# Designing a minibinder against a MerR family regulator

The binder covers a mostly helical surface of its target, a MerR family transcriptional regulator from Streptosporangiales. Nonpolar side chains from a helix and a neighboring loop lie there among acidic and basic residues.

Target sequence: MSLPMDDEHAALFTVGQVADMLEVQQAFLRRIDTQQVVSPQRSAGGQRRYSRSEIGRIQQVVTMMDQGMTLPAIRHIIELQHQLAEITRERDELAARLAAHTRGSASDERAGEGGDESSR

Starting binder, 92 residues: HLSTKEQAEVLRQRAAEYTDEMMARARAEGGEGDPATRRQLRQLQREKRFAKYSAEGIAEYADEYGEDSEATRRLLIQHARFVDHLGALAAQ

Predicted complex (target, then binder):
């Protein structure tokens, strides 16, 4: 389902359709919803619908389970990945600010050009 | 002057035609016993089901929110782009 044009937010697909498309049981989709791993949206009529983005996440969950992971472990891994990404982003921003400070100083010595932006 | 449901059905039929053409080509070129060919055929069957369910979802959206709603129109445009992409692949 990896396509060049992906409308990630429109909730088009019923639980039954996703189950058929991904060849999983509807009970499995209910489990990952109940355990807050991937949850469907609600239509105006109250129907549970998944978006393309949510289907992609379900495929990732299926892959991890095929590798022997439990749903609580998968949820924990996703949370740790988010925390690591945030820490890495903060580390990279600080590094960029330090580099920009050093470059700004060198620019002042050479040409007297204006300051630089240190934020990302 | 096609309604949103009629346009969605046209797109469903075109996507089915494109995916069927690609599956027939894959069988002719690689044979059904080849593992890579079997993987390609399974992927094409998934795309065919995706196109079918997308068209059904768009029709239902039109019933719930109106054929001329921004949400419904966006979905139809996005699905048309997907079907055009399948057509380009089938033409290769």
């Amino acid at each position: 389902m990896s396509l060049p044009m992906d409308d990630e937010h429109a909730a088009l697909f019923t639980v039954g359709q996703v189950a058929d498309m991904l060849e999983v049981q509807q009970a499995f989709l209910r489990r990952i919803d109940t355990q807050q791993v991937v949850s469907p949206q609600r239509s105006a009529g109250g129907q549970r619908r998944y978006s393309r983005s949510e289907i992609g996440r379900i495929q990732q969950v299926v892959t991890m389970m095929d590798q022997g992971m439990t749903l609580p472990a998968i949820r924990h891994i996703i949370e740790l990945q988010h925390q690591l990404a945030e820490i890495t982003r903060e580390r990279d921003e600080l590094a960029a600010r330090l580099a920009a400070h050093t470059r700004g100083s060198a620019s002042d010595e050479r040409a007297g050009e204006g300051g630089d932006e240190s934020s990302r | 002057h096609l309604s949103t449901k009629e346009q969605a059905e046209v797109l469903r039929q075109r996507a089915a035609e494109y995916t069927d053409e690609m599956m027939a080509r894959a069988r002719a070129e690689g044979g059904e016993g080849d593992p890579a060919t079997r993987r390609q055929l399974r992927q094409l069957q998934r795309e065919k089901r995706f196109a079918k369910y997308s068209a059904e979802g768009i029709a239902e959206y039109a019933d719930e929110y109106g054929e001329d709603s921004e949400a419904t129109r966006r979905l139809l445009i996005q699905h048309a782009r997907f079907v055009d992409h399948l057509g380009a692949l089938a033409a290769q």

All structures and outcomes here come from computation, and none reflects a measurement of binding. Each round mutates the parent sequence, meaning the best design so far, and is judged against it.

## Round 1: Y to T at position 65, R to F at position 81

Binder Y65, in helix 2, rests against target A44 and hydrogen-bonds to its backbone, while R81, in helix 3, has no lasting partner. These mutations likely make the binder neither tighter nor looser, so the parent sequence stays.

Neither new residue keeps hold of the target, which suggests that the A44 contact contributes little.

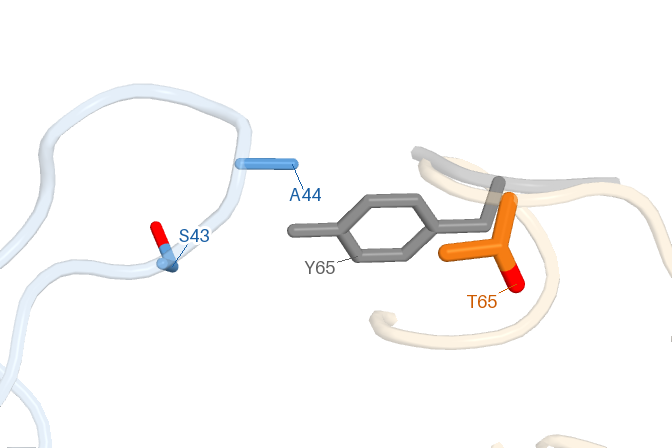
Y to T at position 65 near target S43 and A44, with the old side chain gray, the new one orange and target residues blue. Throughout, dashed lines are the polar contacts of just the one model drawn; the text goes by what most predictions agree on, which may be fewer bonds.

## Round 2: Q to L at position 78

Binder Q78, in helix 3, lies against target D7. In silico, leucine here should lower affinity, and it is not kept.

The mutant cannot be placed reliably on the target, so contacts offer no explanation. Possibly a nonpolar side chain is a poor neighbor for the aspartate.

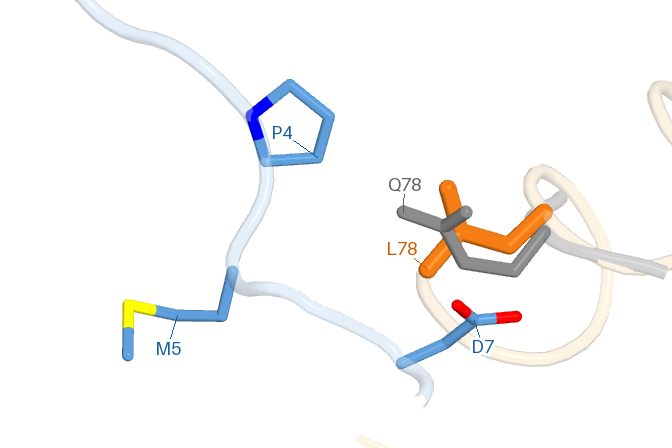
Q to L at position 78, with target P4, M5 and D7.

## Round 3: R to F at position 46

Binder R46, in helix 2, only grazes target M21. Incorporating phenylalanine is predicted to boost affinity greatly, and F46 enters the parent sequence.

The ring settles against target M21 and L22. Binder R49 also gains contact with target D20 and M21, including a hydrogen bond to the D20 backbone. Phenylalanine probably buries this nonpolar patch better than a charged arginine can.

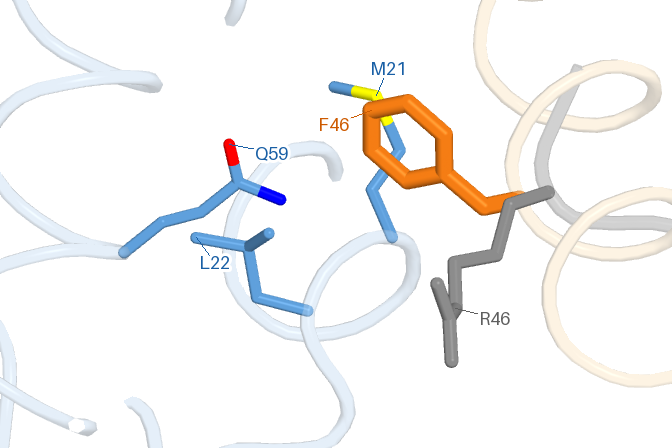
R to F at position 46, with target M21, L22 and Q59.

## Round 4: Y to D at position 53

Binder Y53, in helix 2, nestles among target F13, Q17, D20 and M21 and hydrogen-bonds to D20. The prediction for aspartate is severely impaired binding, so Y53 stays.

No dependable bound structure emerges. The mutation presumably gives up a broad packing surface while bringing a negative charge close to target D20.

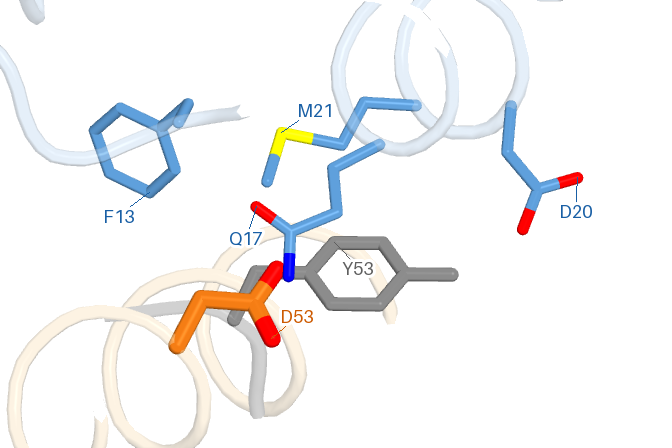
Y to D at position 53, with target F13, Q17, D20 and M21.

## Round 5: F to Y at position 50, Q to L at position 78

Binder F50, in helix 2, contacts target F13, M21 and R52. Binder Q78 touches target D7 and, in this parent sequence, hydrogen-bonds to its backbone. The pair likely makes a looser binder and is dropped.

Y50 keeps F13 and R52 and hydrogen-bonds to D7, but leaves M21. L78 lies along target M5, D6 and D7 without the backbone bond. Either loss could matter, and this round cannot separate them.

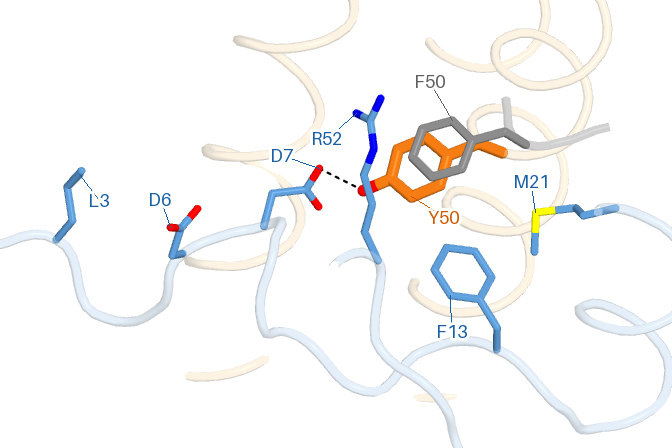
F to Y at position 50, with target residues including D7, F13, M21 and R52.

## Round 6: R to H at position 49

Binder R49, in helix 2, forms salt bridges with target D20 and E23, leans on D20 and M21, and hydrogen-bonds to the D20 backbone. In silico, histidine should lower affinity, so the parent sequence is unchanged.

H49 merely brushes D20 and M21. Shorter and mostly uncharged, it probably replaces neither the packing nor the polar bonds of arginine.

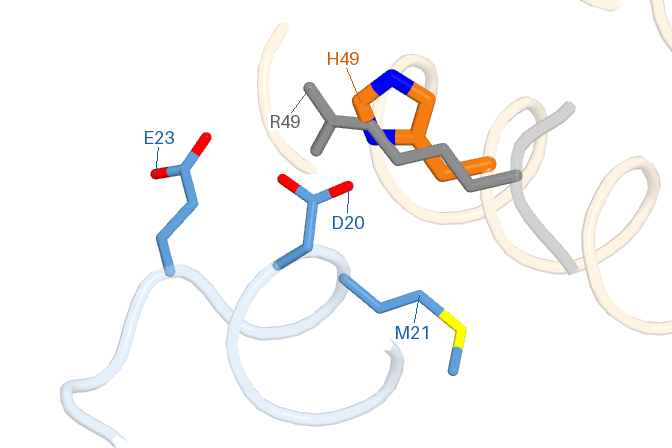
R to H at position 49, with target D20, M21 and E23.

## Round 7: Y to Q at position 53, Q to N at position 78

Binder Y53 sits among target F13, Q17, D20 and M21, while binder Q78 bonds to the backbone of target D7. Incorporating both mutations is expected to reduce affinity sharply, and neither is kept.

The modelled complex is too uncertain to show new contacts. Given round 4, loss of the tyrosine ring is the likelier cause, though shortening residue 78 may contribute.

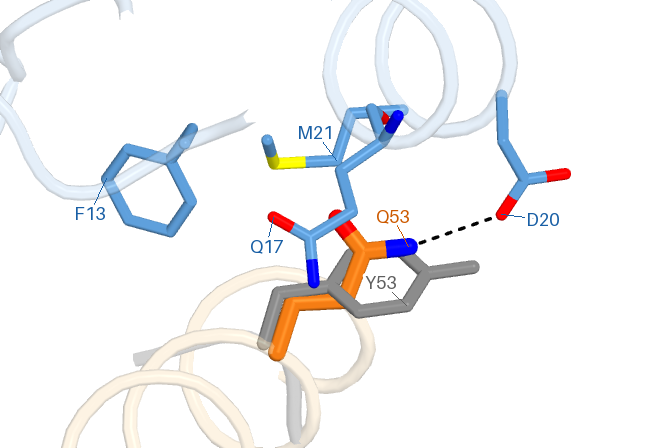
Y to Q at position 53, with target F13, Q17, D20 and M21.

## Round 8: Q to R at position 45, R to K at position 49

Binder Q45, in helix 2, makes no stable contact, while R49, one turn along, pairs with both target D20 and E23. The model indicates improved binding, and both mutations join the parent sequence.

R45 forms a salt bridge with E23, and K49 preserves the interactions with target D20 and M21. Elsewhere, binder R74 gains a salt bridge with target D7, and binder L75 leaves target A10. Giving each acid its own positive partner may help, but neither mutation can be credited alone.

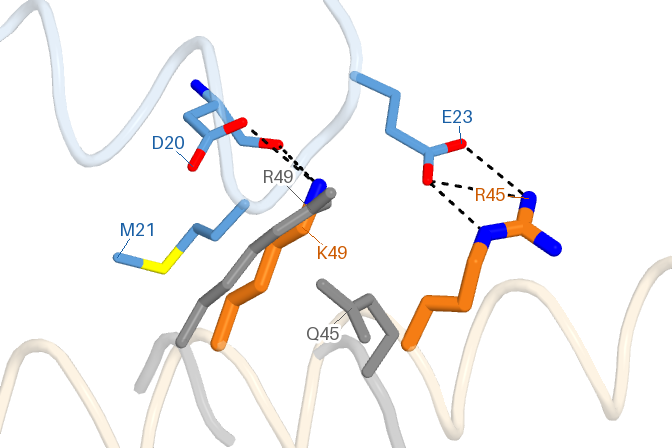
R to K at position 49 and Q to R at position 45, with target D20, M21 and E23.

## Round 9: G to V at position 57

Binder G57, in helix 2, has no side chain and no persistent target contact. Valine likely makes a tighter binder, and it is carried forward.

V57 fits against target L12 and F13, and binder K49 gains a salt bridge with target E23. The added carbons plausibly fill a gap over nonpolar surface that glycine leaves uncovered.

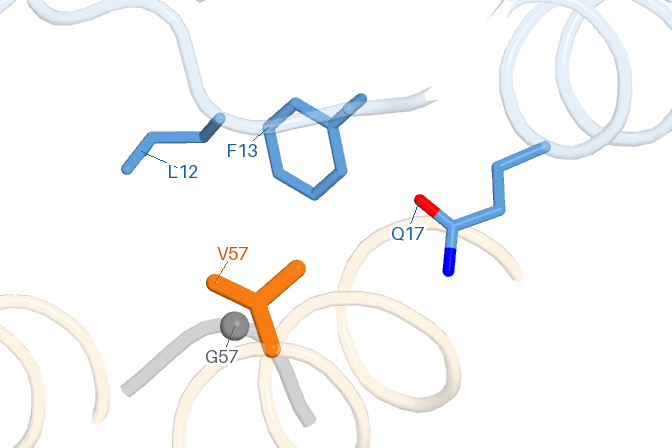
G to V at position 57, with target L12, F13 and Q17.

## Round 10: F to M at position 50, I to V at position 77

Binder F50 rests on target F13, M21 and R52, whereas I77, in helix 3, has no regular partner. In silico, the pair should not appreciably alter affinity, and the parent sequence stands.

M50 reaches the same three residues, and V77 stays unengaged. A flexible nonpolar chain can apparently stand in for this ring.

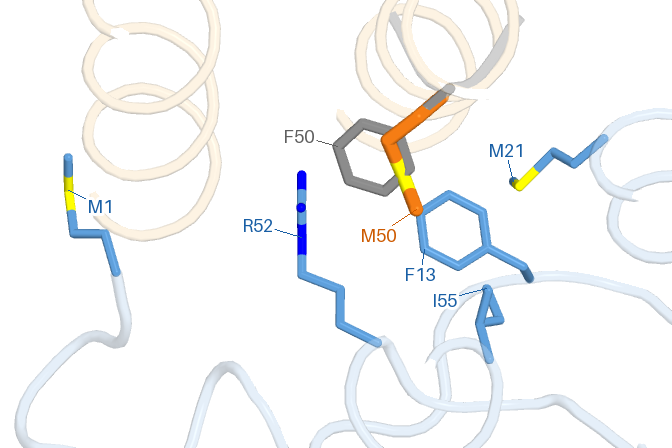
F to M at position 50, with target M1, F13, M21, R52 and I55.

## Round 11: Q to L at position 78

In the current parent sequence, binder Q78 lies against target R52 instead of D7. Incorporating leucine is predicted to leave affinity about the same, so Q78 remains.

L78 also lies against R52. The contrast with round 2 suggests that the cost of a mutation depends on its surroundings: the amide may matter beside D7, while either side chain can pack along R52.

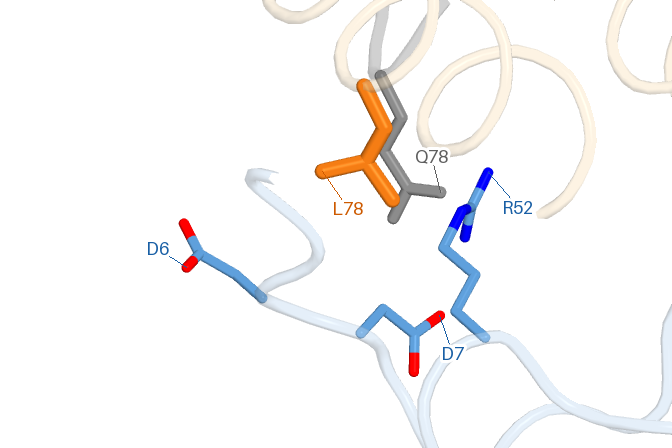
Q to L at position 78, with target D6, D7 and R52.

## Round 12: F to M at position 50, F to W at position 82

Binder F50 contacts target F13, M21 and R52, and binder F82, in helix 3, skims target L3. Modelled binding is essentially unaltered, and neither mutation is adopted.

M50 holds F13 and M21 and trades R52 for target I55, while binder S54 gains a hydrogen bond to R52. W82 only brushes R52, so its larger ring seems to bury little extra target surface.

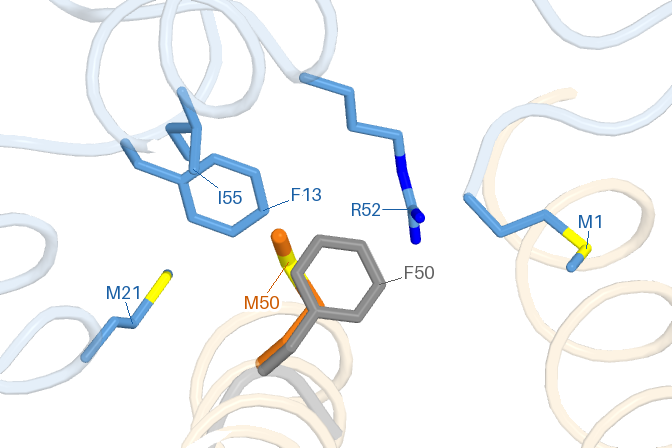
F to M at position 50, with target M1, F13, M21, R52 and I55.

## Round 13: F to K at position 46

Binder F46 now touches target M21, L22, I55 and Q59. Lysine likely makes a looser binder, so phenylalanine stays.

K46 retains only L22. Binder R42 loses its hydrogen bond to the L22 backbone and binder Q43 its bond to Q59, although binder E56 gains one to target Q17. As with arginine, a charged side chain appears ill suited to this largely nonpolar site.

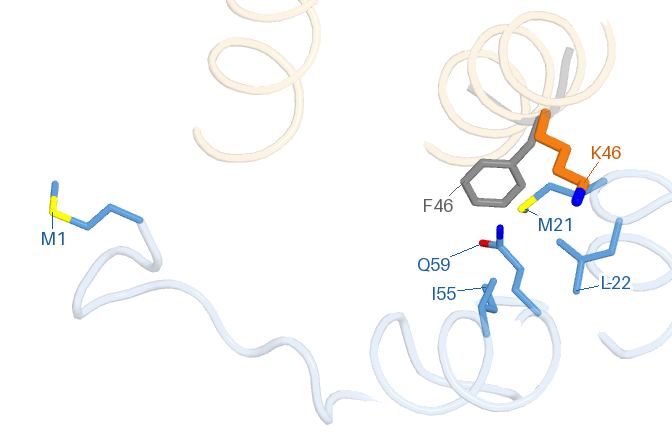
F to K at position 46, with target M1, M21, L22, I55 and Q59.

## Round 14: F to L at position 82

Binder F82 makes only glancing contact with target L3. In silico, leucine should leave affinity much as it is, and the parent sequence is retained.

L82 has no consistent partner, and the hydrogen bond from binder Q43 to target Q59 disappears. Position 82 appears peripheral, in agreement with round 12.

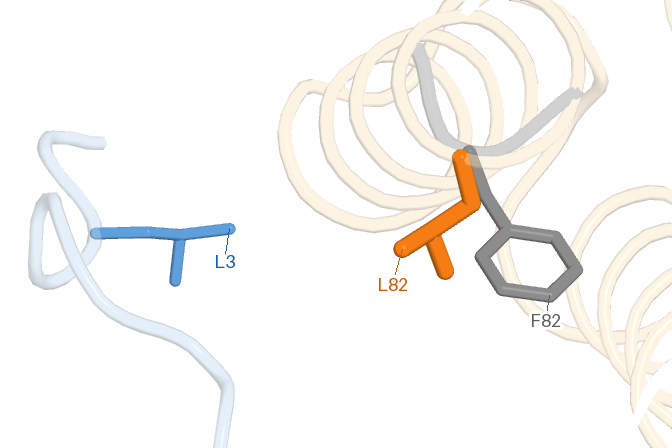
F to L at position 82, with target L3.

## Round 15: Q to L at position 43

Binder Q43, in helix 2, hydrogen-bonds to target Q59. Incorporating leucine is not expected to alter affinity noticeably, so Q43 stays.

L43 cannot form that bond and scarcely reaches Q59. The bond may be worth little because water can satisfy both amides when the proteins are apart.

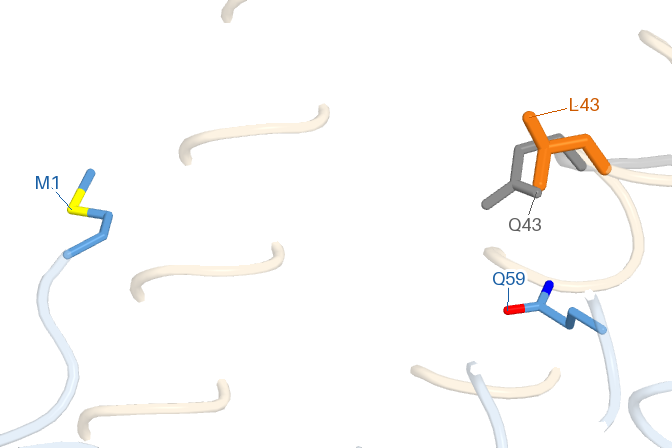
Q to L at position 43, with target M1 and Q59.

## Round 16: K to N at position 49

Binder K49 forms salt bridges with target D20 and E23, bonds to the D20 backbone, and lies across D20 and M21. The model gives about the same binding with asparagine, and K49 remains.

N49 keeps only the M21 contact, but binder R42 picks up a salt bridge with E23. That compensation, with R45 also present, may explain why asparagine is tolerated while histidine in round 6 is not.

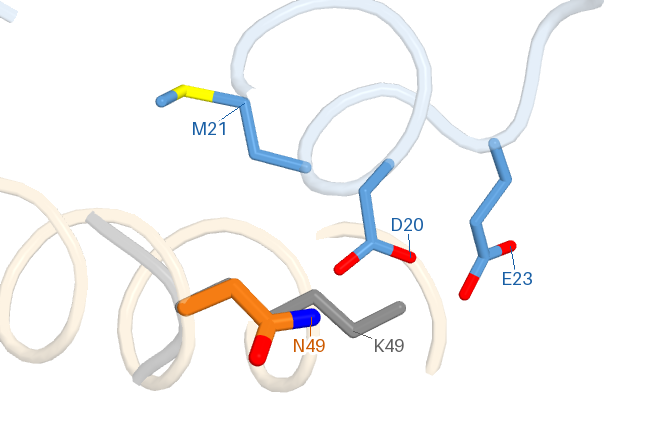
K to N at position 49, with target D20, M21 and E23.

## Round 17: F to Y at position 50

Binder F50 sits against target F13, M21 and R52. Tyrosine likely makes the binder neither tighter nor looser, and it is not adopted.

Y50 maintains all three contacts, so the hydroxyl seems to be accommodated. In round 5 it loses M21, but there the parent sequence differs and a second mutation is present.

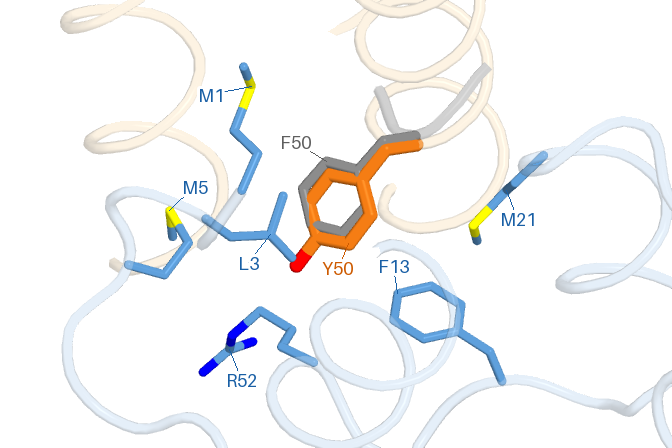
F to Y at position 50, with target residues including F13, M21 and R52.

## The final design

The best design is the parent sequence from round 9. It carries Q to R at position 45, R to F at position 46, R to K at position 49 and G to V at position 57. It is predicted to bind far better than the starting binder, and its interface is modelled with confidence.

Final sequence: HLSTKEQAEVLRQRAAEYTDEMMARARAEGGEGDPATRRQLRQLRFEKKFAKYSAEVIAEYADEYGEDSEATRRLLIQHARFVDHLGALAAQ

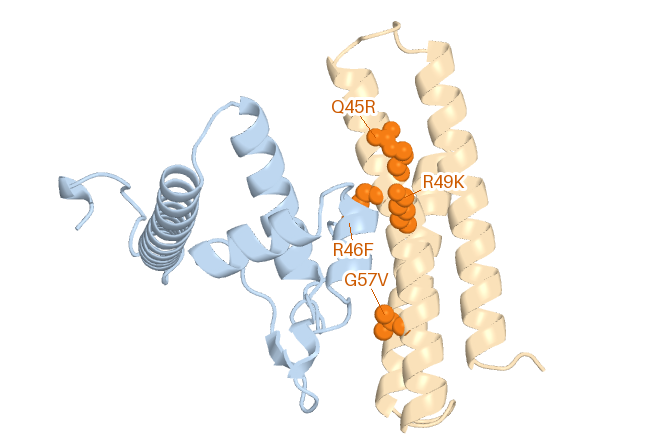
The whole final complex, with the target pale blue, the binder pale orange and side chains that differ from the start as orange spheres.

## What this target wants from a binder

The predictions favor a nonpolar stripe along binder helix 2, formed by positions 46, 50, 53 and 57 and laid over target L12, F13, M21 and L22. Position 46 does best with phenylalanine, position 53 with a tyrosine that also bonds to target D20, and position 57 with a small nonpolar side chain such as valine. Position 50 accepts phenylalanine, methionine or tyrosine in the final setting.

Beside the stripe, the predictions favor positive side chains facing target D20 and E23, as R45 and K49 do together, though the charge at 49 seems dispensable when neighbors compensate. Binder positions 43, 65, 77, 81 and 82 tolerate the mutations tried, and 78 accepts leucine once it rests on target R52.

The changes to avoid, by these predictions, are a positive charge at position 46, a smaller polar or acidic residue at 53, histidine at 49 without supporting charges nearby, and leucine at 78 while it faces target D7.